Scientist: This site on a winged helix-turn-helix domain-containing protein mixes greasy strand residues with acidic side chains and polar loops. How can a small helical binder cover the hydrophobic parts while accommodating the charges beside them?

The target sequence is: MPNHIFFENNALLLKSRVLQLKGQNIVVALSKNQALLIYCLMNKINEKALLIEYIWPKQNHDLMEARYNQLIFKTRRALNDNGFPSDFILTLKGFGLCLNSDFFDMKEKSFDRDVYMRTQPFIL

The starting minibinder, 71 residues long, is: MKRKLTSEERRAKRLAKRIIKRLARLVKEKQSDIAELERLEAEIEANAGMLSRLDLEIFEIVMSHALRKAQ

Modelled complex:
Amino acid sequence: MPNHIFFENNALLLKSRVLQLKGQNIVVALSKNQALLIYCLMNKINEKALLIEYIWPKQNHDLMEARYNQLIFKTRRALNDNGFPSDFILTLKGFGLCLNSDFFDMKEKSFDRDVYMRTQPFIL
Amino acid sequence: MKRKLTSEERRAKRLAKRIIKRLARLVKEKQSDIAELERLEAEIEANAGMLSRLDLEIFEIVMSHALRKAQ
């Protein structure tokens, strides 16, 4: 389990428990599990079962469903209360969650998103 | 604020939604058939011109998880 959470791309900075939407100077302080949820999504861990395993390792996944749902609700609330868009986290019904990339600055193909999204699973 | 979709775009979006739902079920059941995954990918590619960037990204996210289960 990481003692220090850090992730950065062209639009987002997550450092410890503080998330920043860079272009708009919007910041939010998150709880430990809220920060971990965002960290997972930024690292392309999107499936509900994998999210539960990462956030609550070695727990019964069926018993964690209520905690998972509450975590999502509280995370969305914290984001919205601090100026993040209401649809920053998208629910993929029957699957899990993703971040809404419409809020990422995709000014060019400086991040190989199209190649990454199409090829990563086949190459790895 | 969101732009109006054409009827072709609406049809493609409904198709993509059905495909994503199918993929999500395959991921959950941990049952992967590479030929089915390739067929579903080809169907999305055939309609890619009618789908938004976000639609394609969501498809790629779910497909990557399904392919991971297949390996």

Colleague: We can compare candidates one mutation at a time. Every structure and binding effect here is computed, not measured.

Scientist: Is L to F at binder position 51 neutral for binding?

Colleague: No, it's predicted to be beneficial, and this candidate becomes the current lead. Neither side chain at this loop position touches the target steadily. The binder shifts, though, bringing its L54, I58 and I61 against the target's N100, C98 and F95, respectively, so the benefit may be indirect.

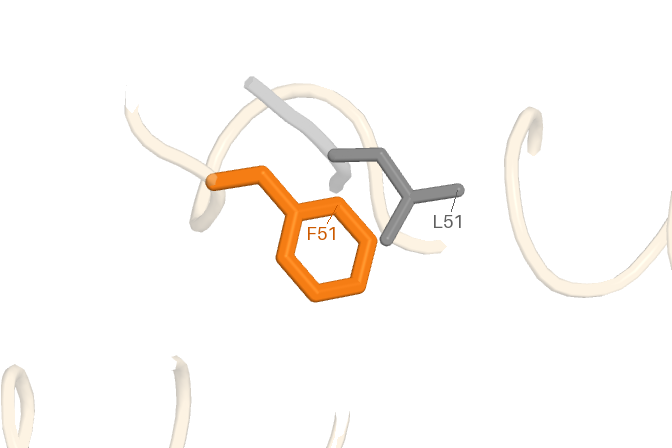
L to F at position 51, with the old side chain gray and the new orange; target residues, blue in close-ups, are too distant to appear. The close-ups each come from a single predicted structure, whose polar contacts are dashed; a bond that most other predictions lack is treated as absent in the text.

Scientist: Does S to P at position 7 improve recognition of the target?

Colleague: No, predicted recognition is about the same, so S7 stays. The pose moves, but neither residue at this helix 1 position makes a lasting target contact.

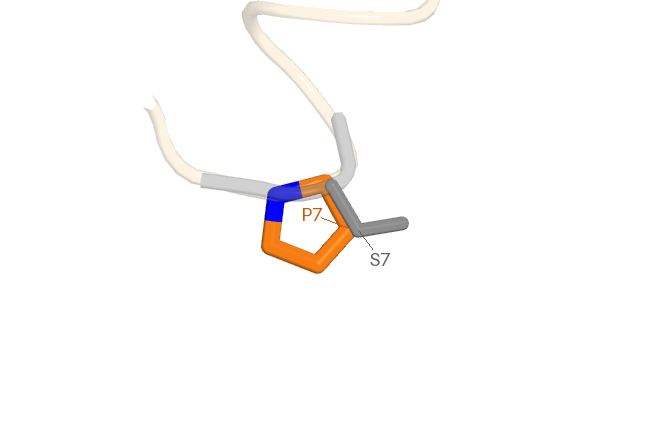
S to P at position 7, with the old binder overlaid on the new pose and no target residue nearby.

Scientist: Would V to Y at position 27 be preferred over the current lead?

Colleague: No, the lead is predicted to bind better. V27, in helix 1, rests against the target's E47 and F95. Tyrosine keeps both contacts and adds a hydrogen bond to E47, but the binder moves. Its A24 and K28 reach target G94, while A24 leaves F95 and binder H65 loses its hold on target N46. The larger ring seems to cost more than it brings.

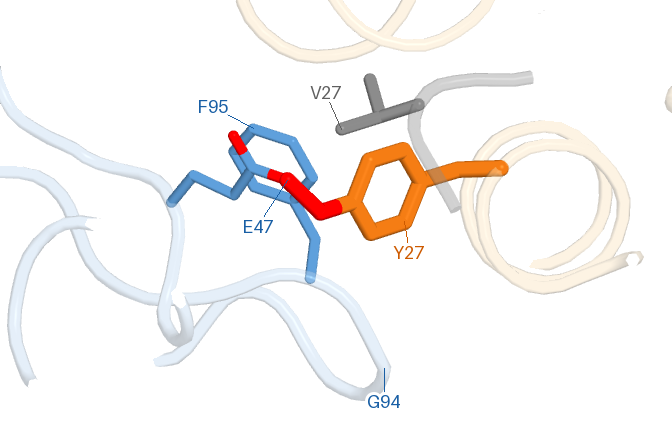
V to Y at position 27, with target E47, G94 and F95.

Scientist: Would L to G at position 54 bind better or worse?

Colleague: Far worse, by prediction. L54, in helix 3, lies against the target's L90, N100 and D102, and with glycine the binder cannot be placed reliably. Glycine removes the hydrophobic side chain and tends to loosen helices, and either could matter.

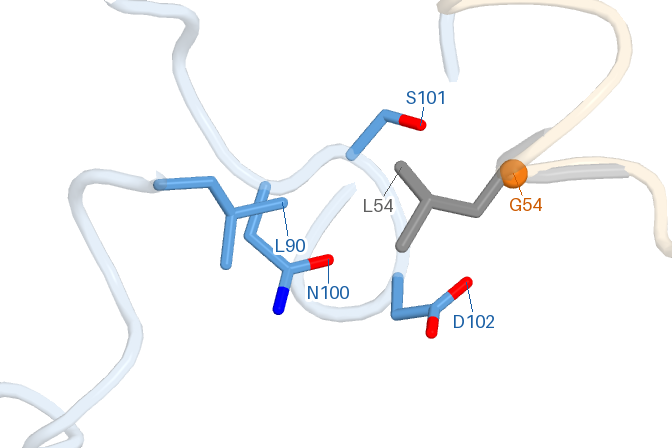
L to G at position 54, overlaid on the earlier pose, with target L90, N100, S101 and D102.

Scientist: Is H to R at position 65 a neutral change?

Colleague: No, it's predicted to be detrimental. H65, in helix 3, touches the target's N46, E47 and F95 and hydrogen-bonds to the N46 backbone. Arginine keeps E47 and F95 and forms a salt bridge with E47, but gives up N46, while binder V27 slips off E47. The new charge pair apparently can't replace histidine's fit.

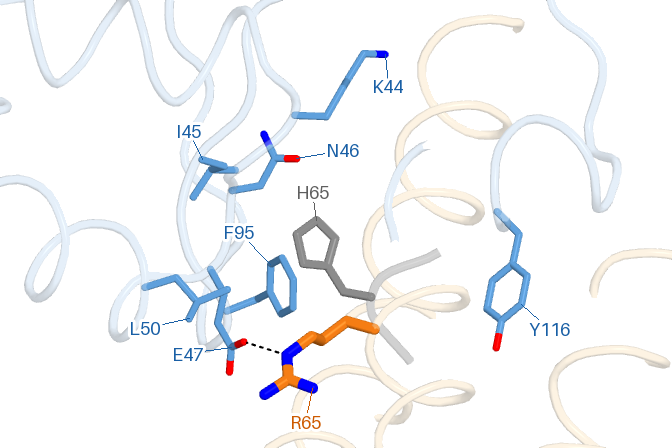
H to R at position 65, with target residues including N46, E47 and F95.

Scientist: Does V to I at position 62 improve recognition?

Colleague: No, modelled recognition is essentially unaffected, and valine stays. V62, in helix 3, contacts target F95. Isoleucine also reaches target L92 in a shifted pose, so there seems to be room for an extra carbon, but little reward.

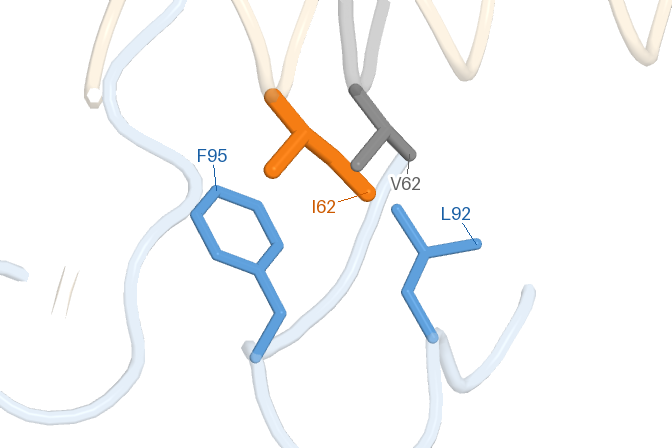
V to I at position 62, with target L92 and F95.

Scientist: Would A to Q at position 24 be preferred for engaging the target?

Colleague: No, the current lead is expected to bind far better. A24, in helix 1, sits against target F95, and the glutamine candidate has no dependable bound arrangement. A longer, polar side chain probably fits poorly so near that ring.

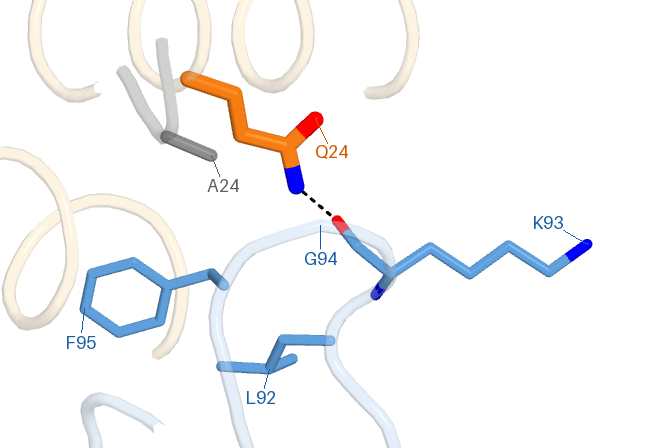
A to Q at position 24, with target L92, K93, G94 and F95.

Scientist: Would V to R at position 62 bind better or worse?

Colleague: Far worse in the predictions. Arginine trades valine's contact with target F95 for a hydrogen bond to the backbone of target K93. The binder's A24 and V27 also leave F95, and V27 leaves target E47. Since isoleucine is tolerated, the likely trouble is a long, charged group in a hydrophobic patch.

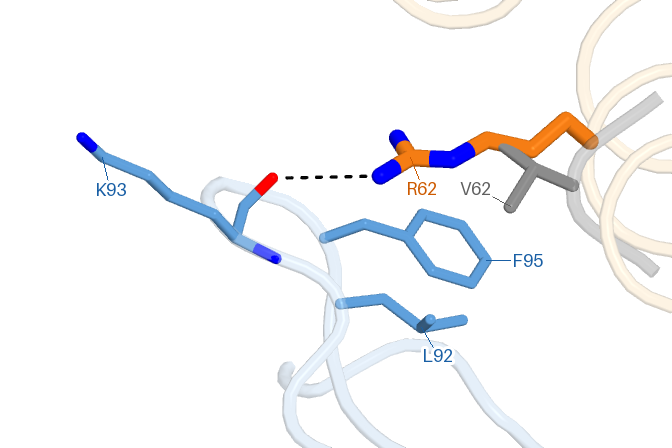
V to R at position 62, with target L92, K93 and F95.

Scientist: Is K to L at position 69 neutral?

Colleague: No, it weakens predicted binding. K69, late in helix 3, only grazes target E47 in the current lead. With leucine the pose shifts and the position has no stable contact. So faint an interaction doesn't clearly explain the loss.

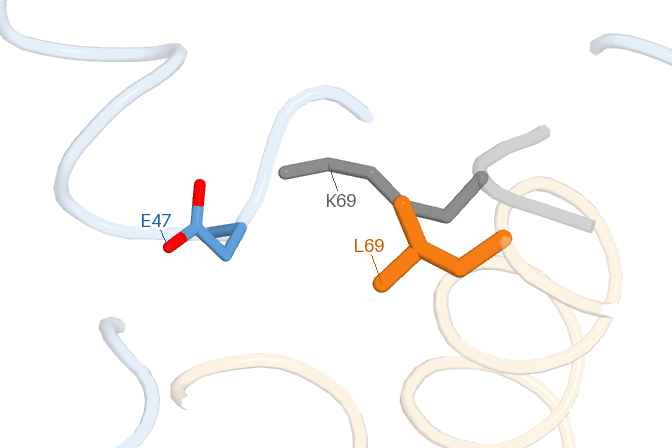
K to L at position 69, with target E47.

Scientist: Does R to N at position 53 improve recognition?

Colleague: No, computed recognition worsens greatly. R53, in helix 3, forms a salt bridge with target D105. Asparagine finds no steady partner and the binder moves, suggesting that arginine's reach and charge matter.

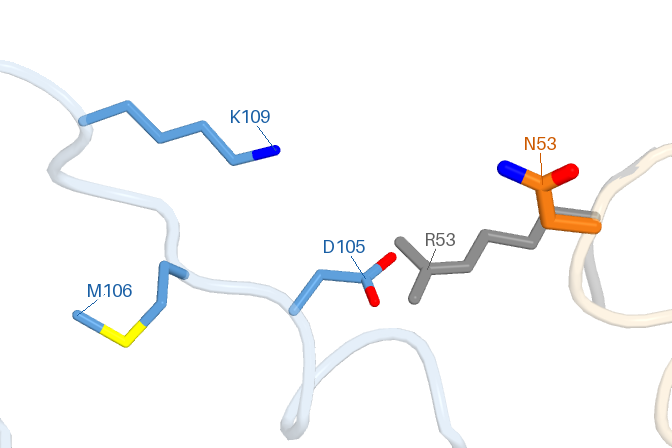
R to N at position 53, with target D105, M106 and K109.

Scientist: Would I to F at position 20 be preferred over the current lead?

Colleague: Yes, it's predicted to bind far better, and this candidate, which keeps F51, becomes the current lead. I20, in helix 1, has no consistent target contact, whereas phenylalanine meets the target's L92, K93, F95 and I123. The ring plausibly fills a hydrophobic gap between strand and loop.

As the binder resettles, its A12 and K13 reach target F122, and its L54 trades target N100 for P121. Binder A24 parts from target F95, and binder I58 from target C98.

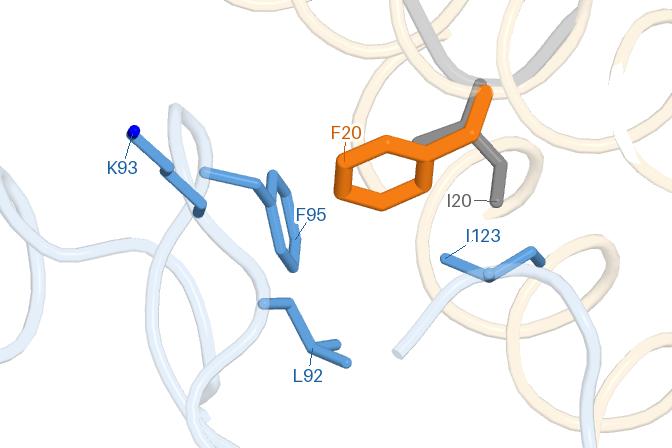
I to F at position 20, with the old binder overlaid on the new pose, beside target L92, K93, F95 and I123.

Scientist: Would D to W at position 55 bind better or worse than this lead?

Colleague: Far worse, as modelled. D55, in helix 3, nestles against the target's P121, F122 and I123, hydrogen-bonding to the backbone of F122 and I123. Tryptophan touches only target L124. In the altered pose, binder A12 and K13 lose F122, and binder F20 loses I123. A small carboxylate can accept bonds from backbone amides, which probably secures this loop as a bulky ring cannot.

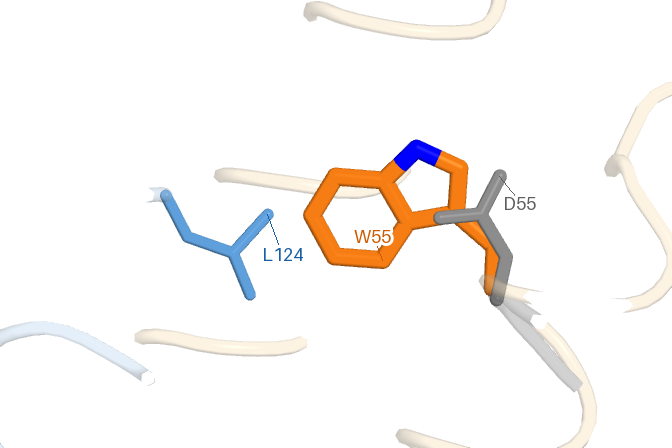
D to W at position 55, with the old binder overlaid on the new pose, beside target L124.

Scientist: Is I to L at position 19 neutral?

Colleague: Yes, predicted binding is about the same, so I19 stays. Neither residue at this helix 1 position engages the target steadily. Binder F20 loses contact with target F95, at no evident cost.

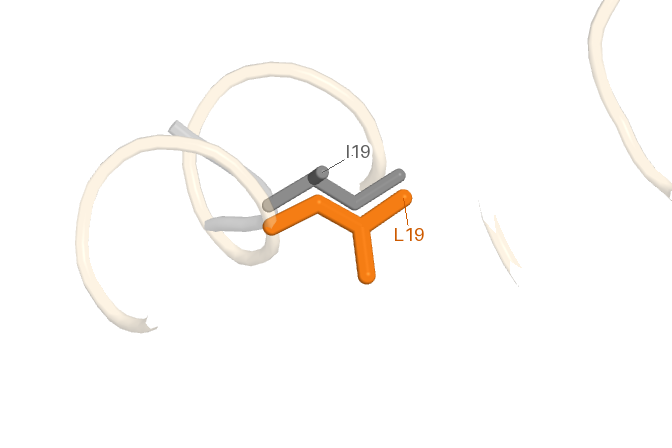
I to L at position 19, with no target residue close enough to show.

Scientist: Does K to N at position 17 improve recognition?

Colleague: No, predicted recognition worsens. K17, in helix 1, just brushes the target's F122 and I123, and asparagine loses even that. The pose changes, separating binder A12 and K13 from F122 and binder F20 from I123. Lysine may help seat the helix against this loop.

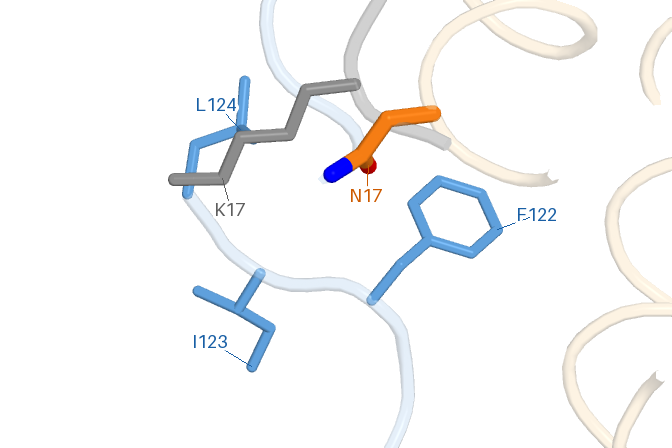
K to N at position 17, with target F122, I123 and L124.

Scientist: Would K to M at position 69 be preferred?

Colleague: No, neither is expected to bind better, and lysine stays. In this lead K69 has a salt bridge to target E47, which methionine gives up without replacement. The bridge therefore looks dispensable, and the contacts leave unexplained why leucine fares worse in the earlier lead.

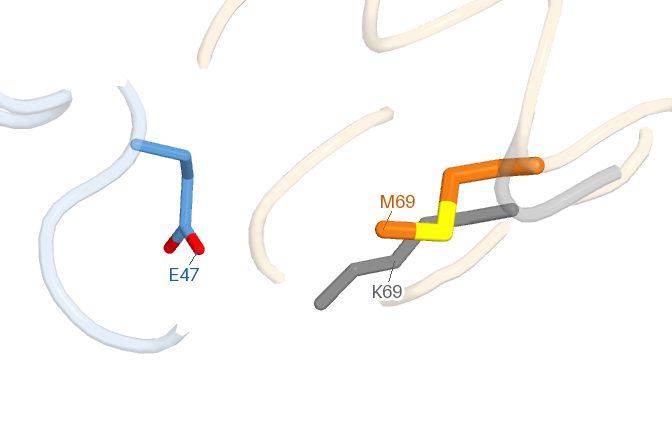
K to M at position 69, with target E47.

Scientist: Would A to R at position 12 bind better or worse?

Colleague: Neither, it's predicted to be about the same, so alanine stays. A12, in helix 1, touches target F122, while arginine has no settled contact. Elsewhere binder R53 gains a hydrogen bond to target S101 and binder I58 leaves target L124, changes that may offset each other.

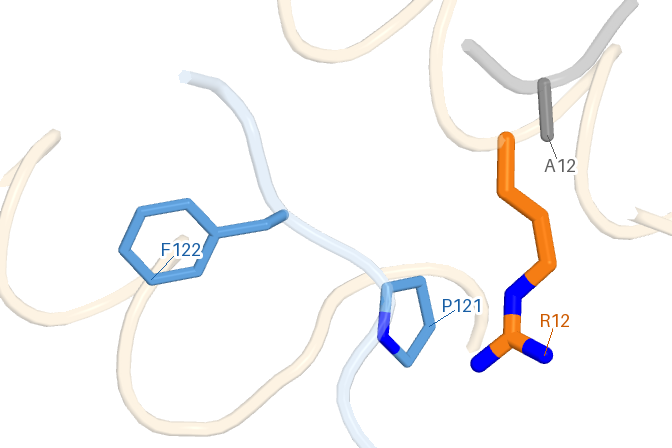
A to R at position 12, with target P121 and F122.

Scientist: Is R to M at position 53 neutral?

Colleague: No, it's predicted to be highly detrimental. R53 lies against target D105 and pairs with its charge, while methionine makes no steady contact. The pose holds, which points to the lost salt bridge. A long side chain alone seems insufficient.

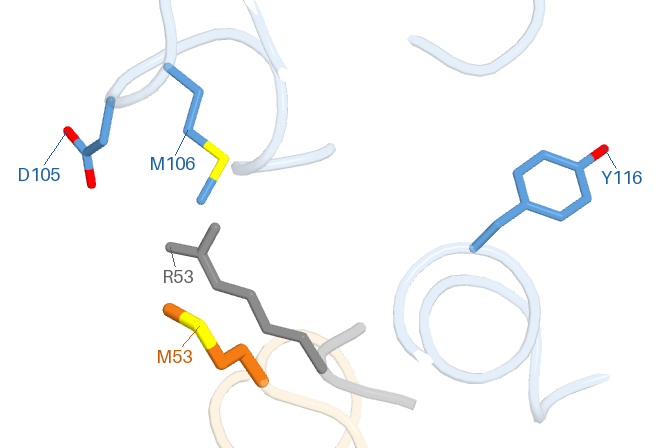
R to M at position 53, with target D105, M106 and Y116.

Scientist: Does R to N at position 53 improve recognition now that the binder has F20?

Colleague: No, modelled recognition is again far worse. Asparagine loses the interaction with target D105, here without a change of pose. Both uncharged replacements thus suggest that this spot needs a positive charge.

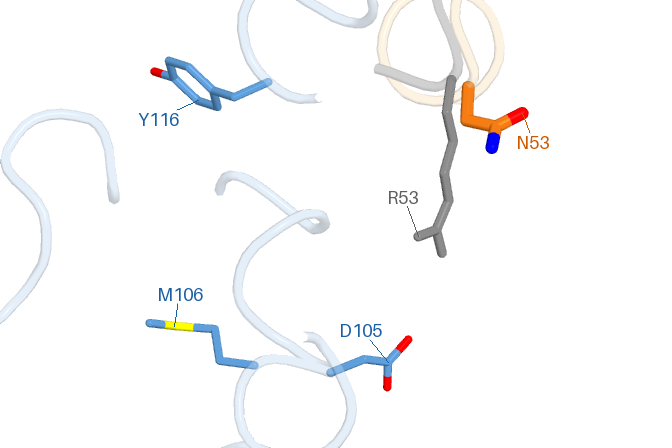
R to N at position 53, with target D105, M106 and Y116.

Scientist: Which candidate comes out best overall?

Colleague: The one combining L to F at position 51 with I to F at position 20. It is predicted to bind far better than the start, with a confidently modelled interface.

Its sequence is: MKRKLTSEERRAKRLAKRIFKRLARLVKEKQSDIAELERLEAEIEANAGMFSRLDLEIFEIVMSHALRKAQ

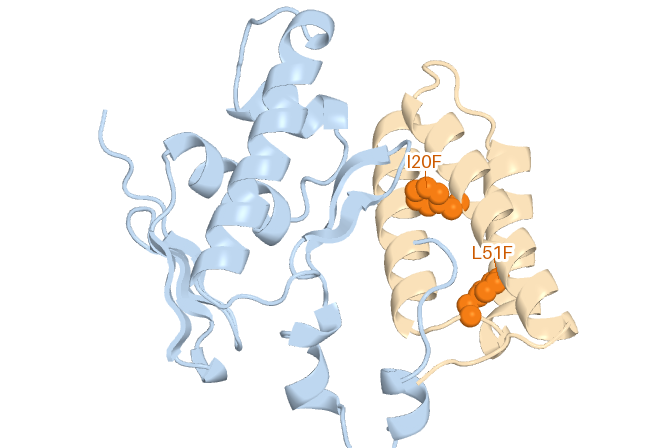
The whole final complex, with the target pale blue, the binder pale orange and the side chains that differ from the start as orange spheres.

Scientist: So what does this target want from a binder?

Colleague: The predictions favor a hydrophobic center over the target's L90, L92, F95, C98 and I123. The binder supplies it with an aromatic ring at 20 and aliphatic side chains at 27, 54, 58, 61 and 62, while F51 seems to help indirectly. Around that center, they favor specific polar partners: binder R53 for target D105, binder D55 for the backbone of target F122 and I123, and binder H65 for the backbone of target N46. Lysine is also preferred to asparagine at binder position 17.

On the binder, they argue against tyrosine at 27, tryptophan at 55, glycine at 54, arginine at 62 or 65, glutamine at 24, leucine at 69 and uncharged replacements at 53. A new hydrogen bond or salt bridge is not expected to pay if it displaces the contacts around it.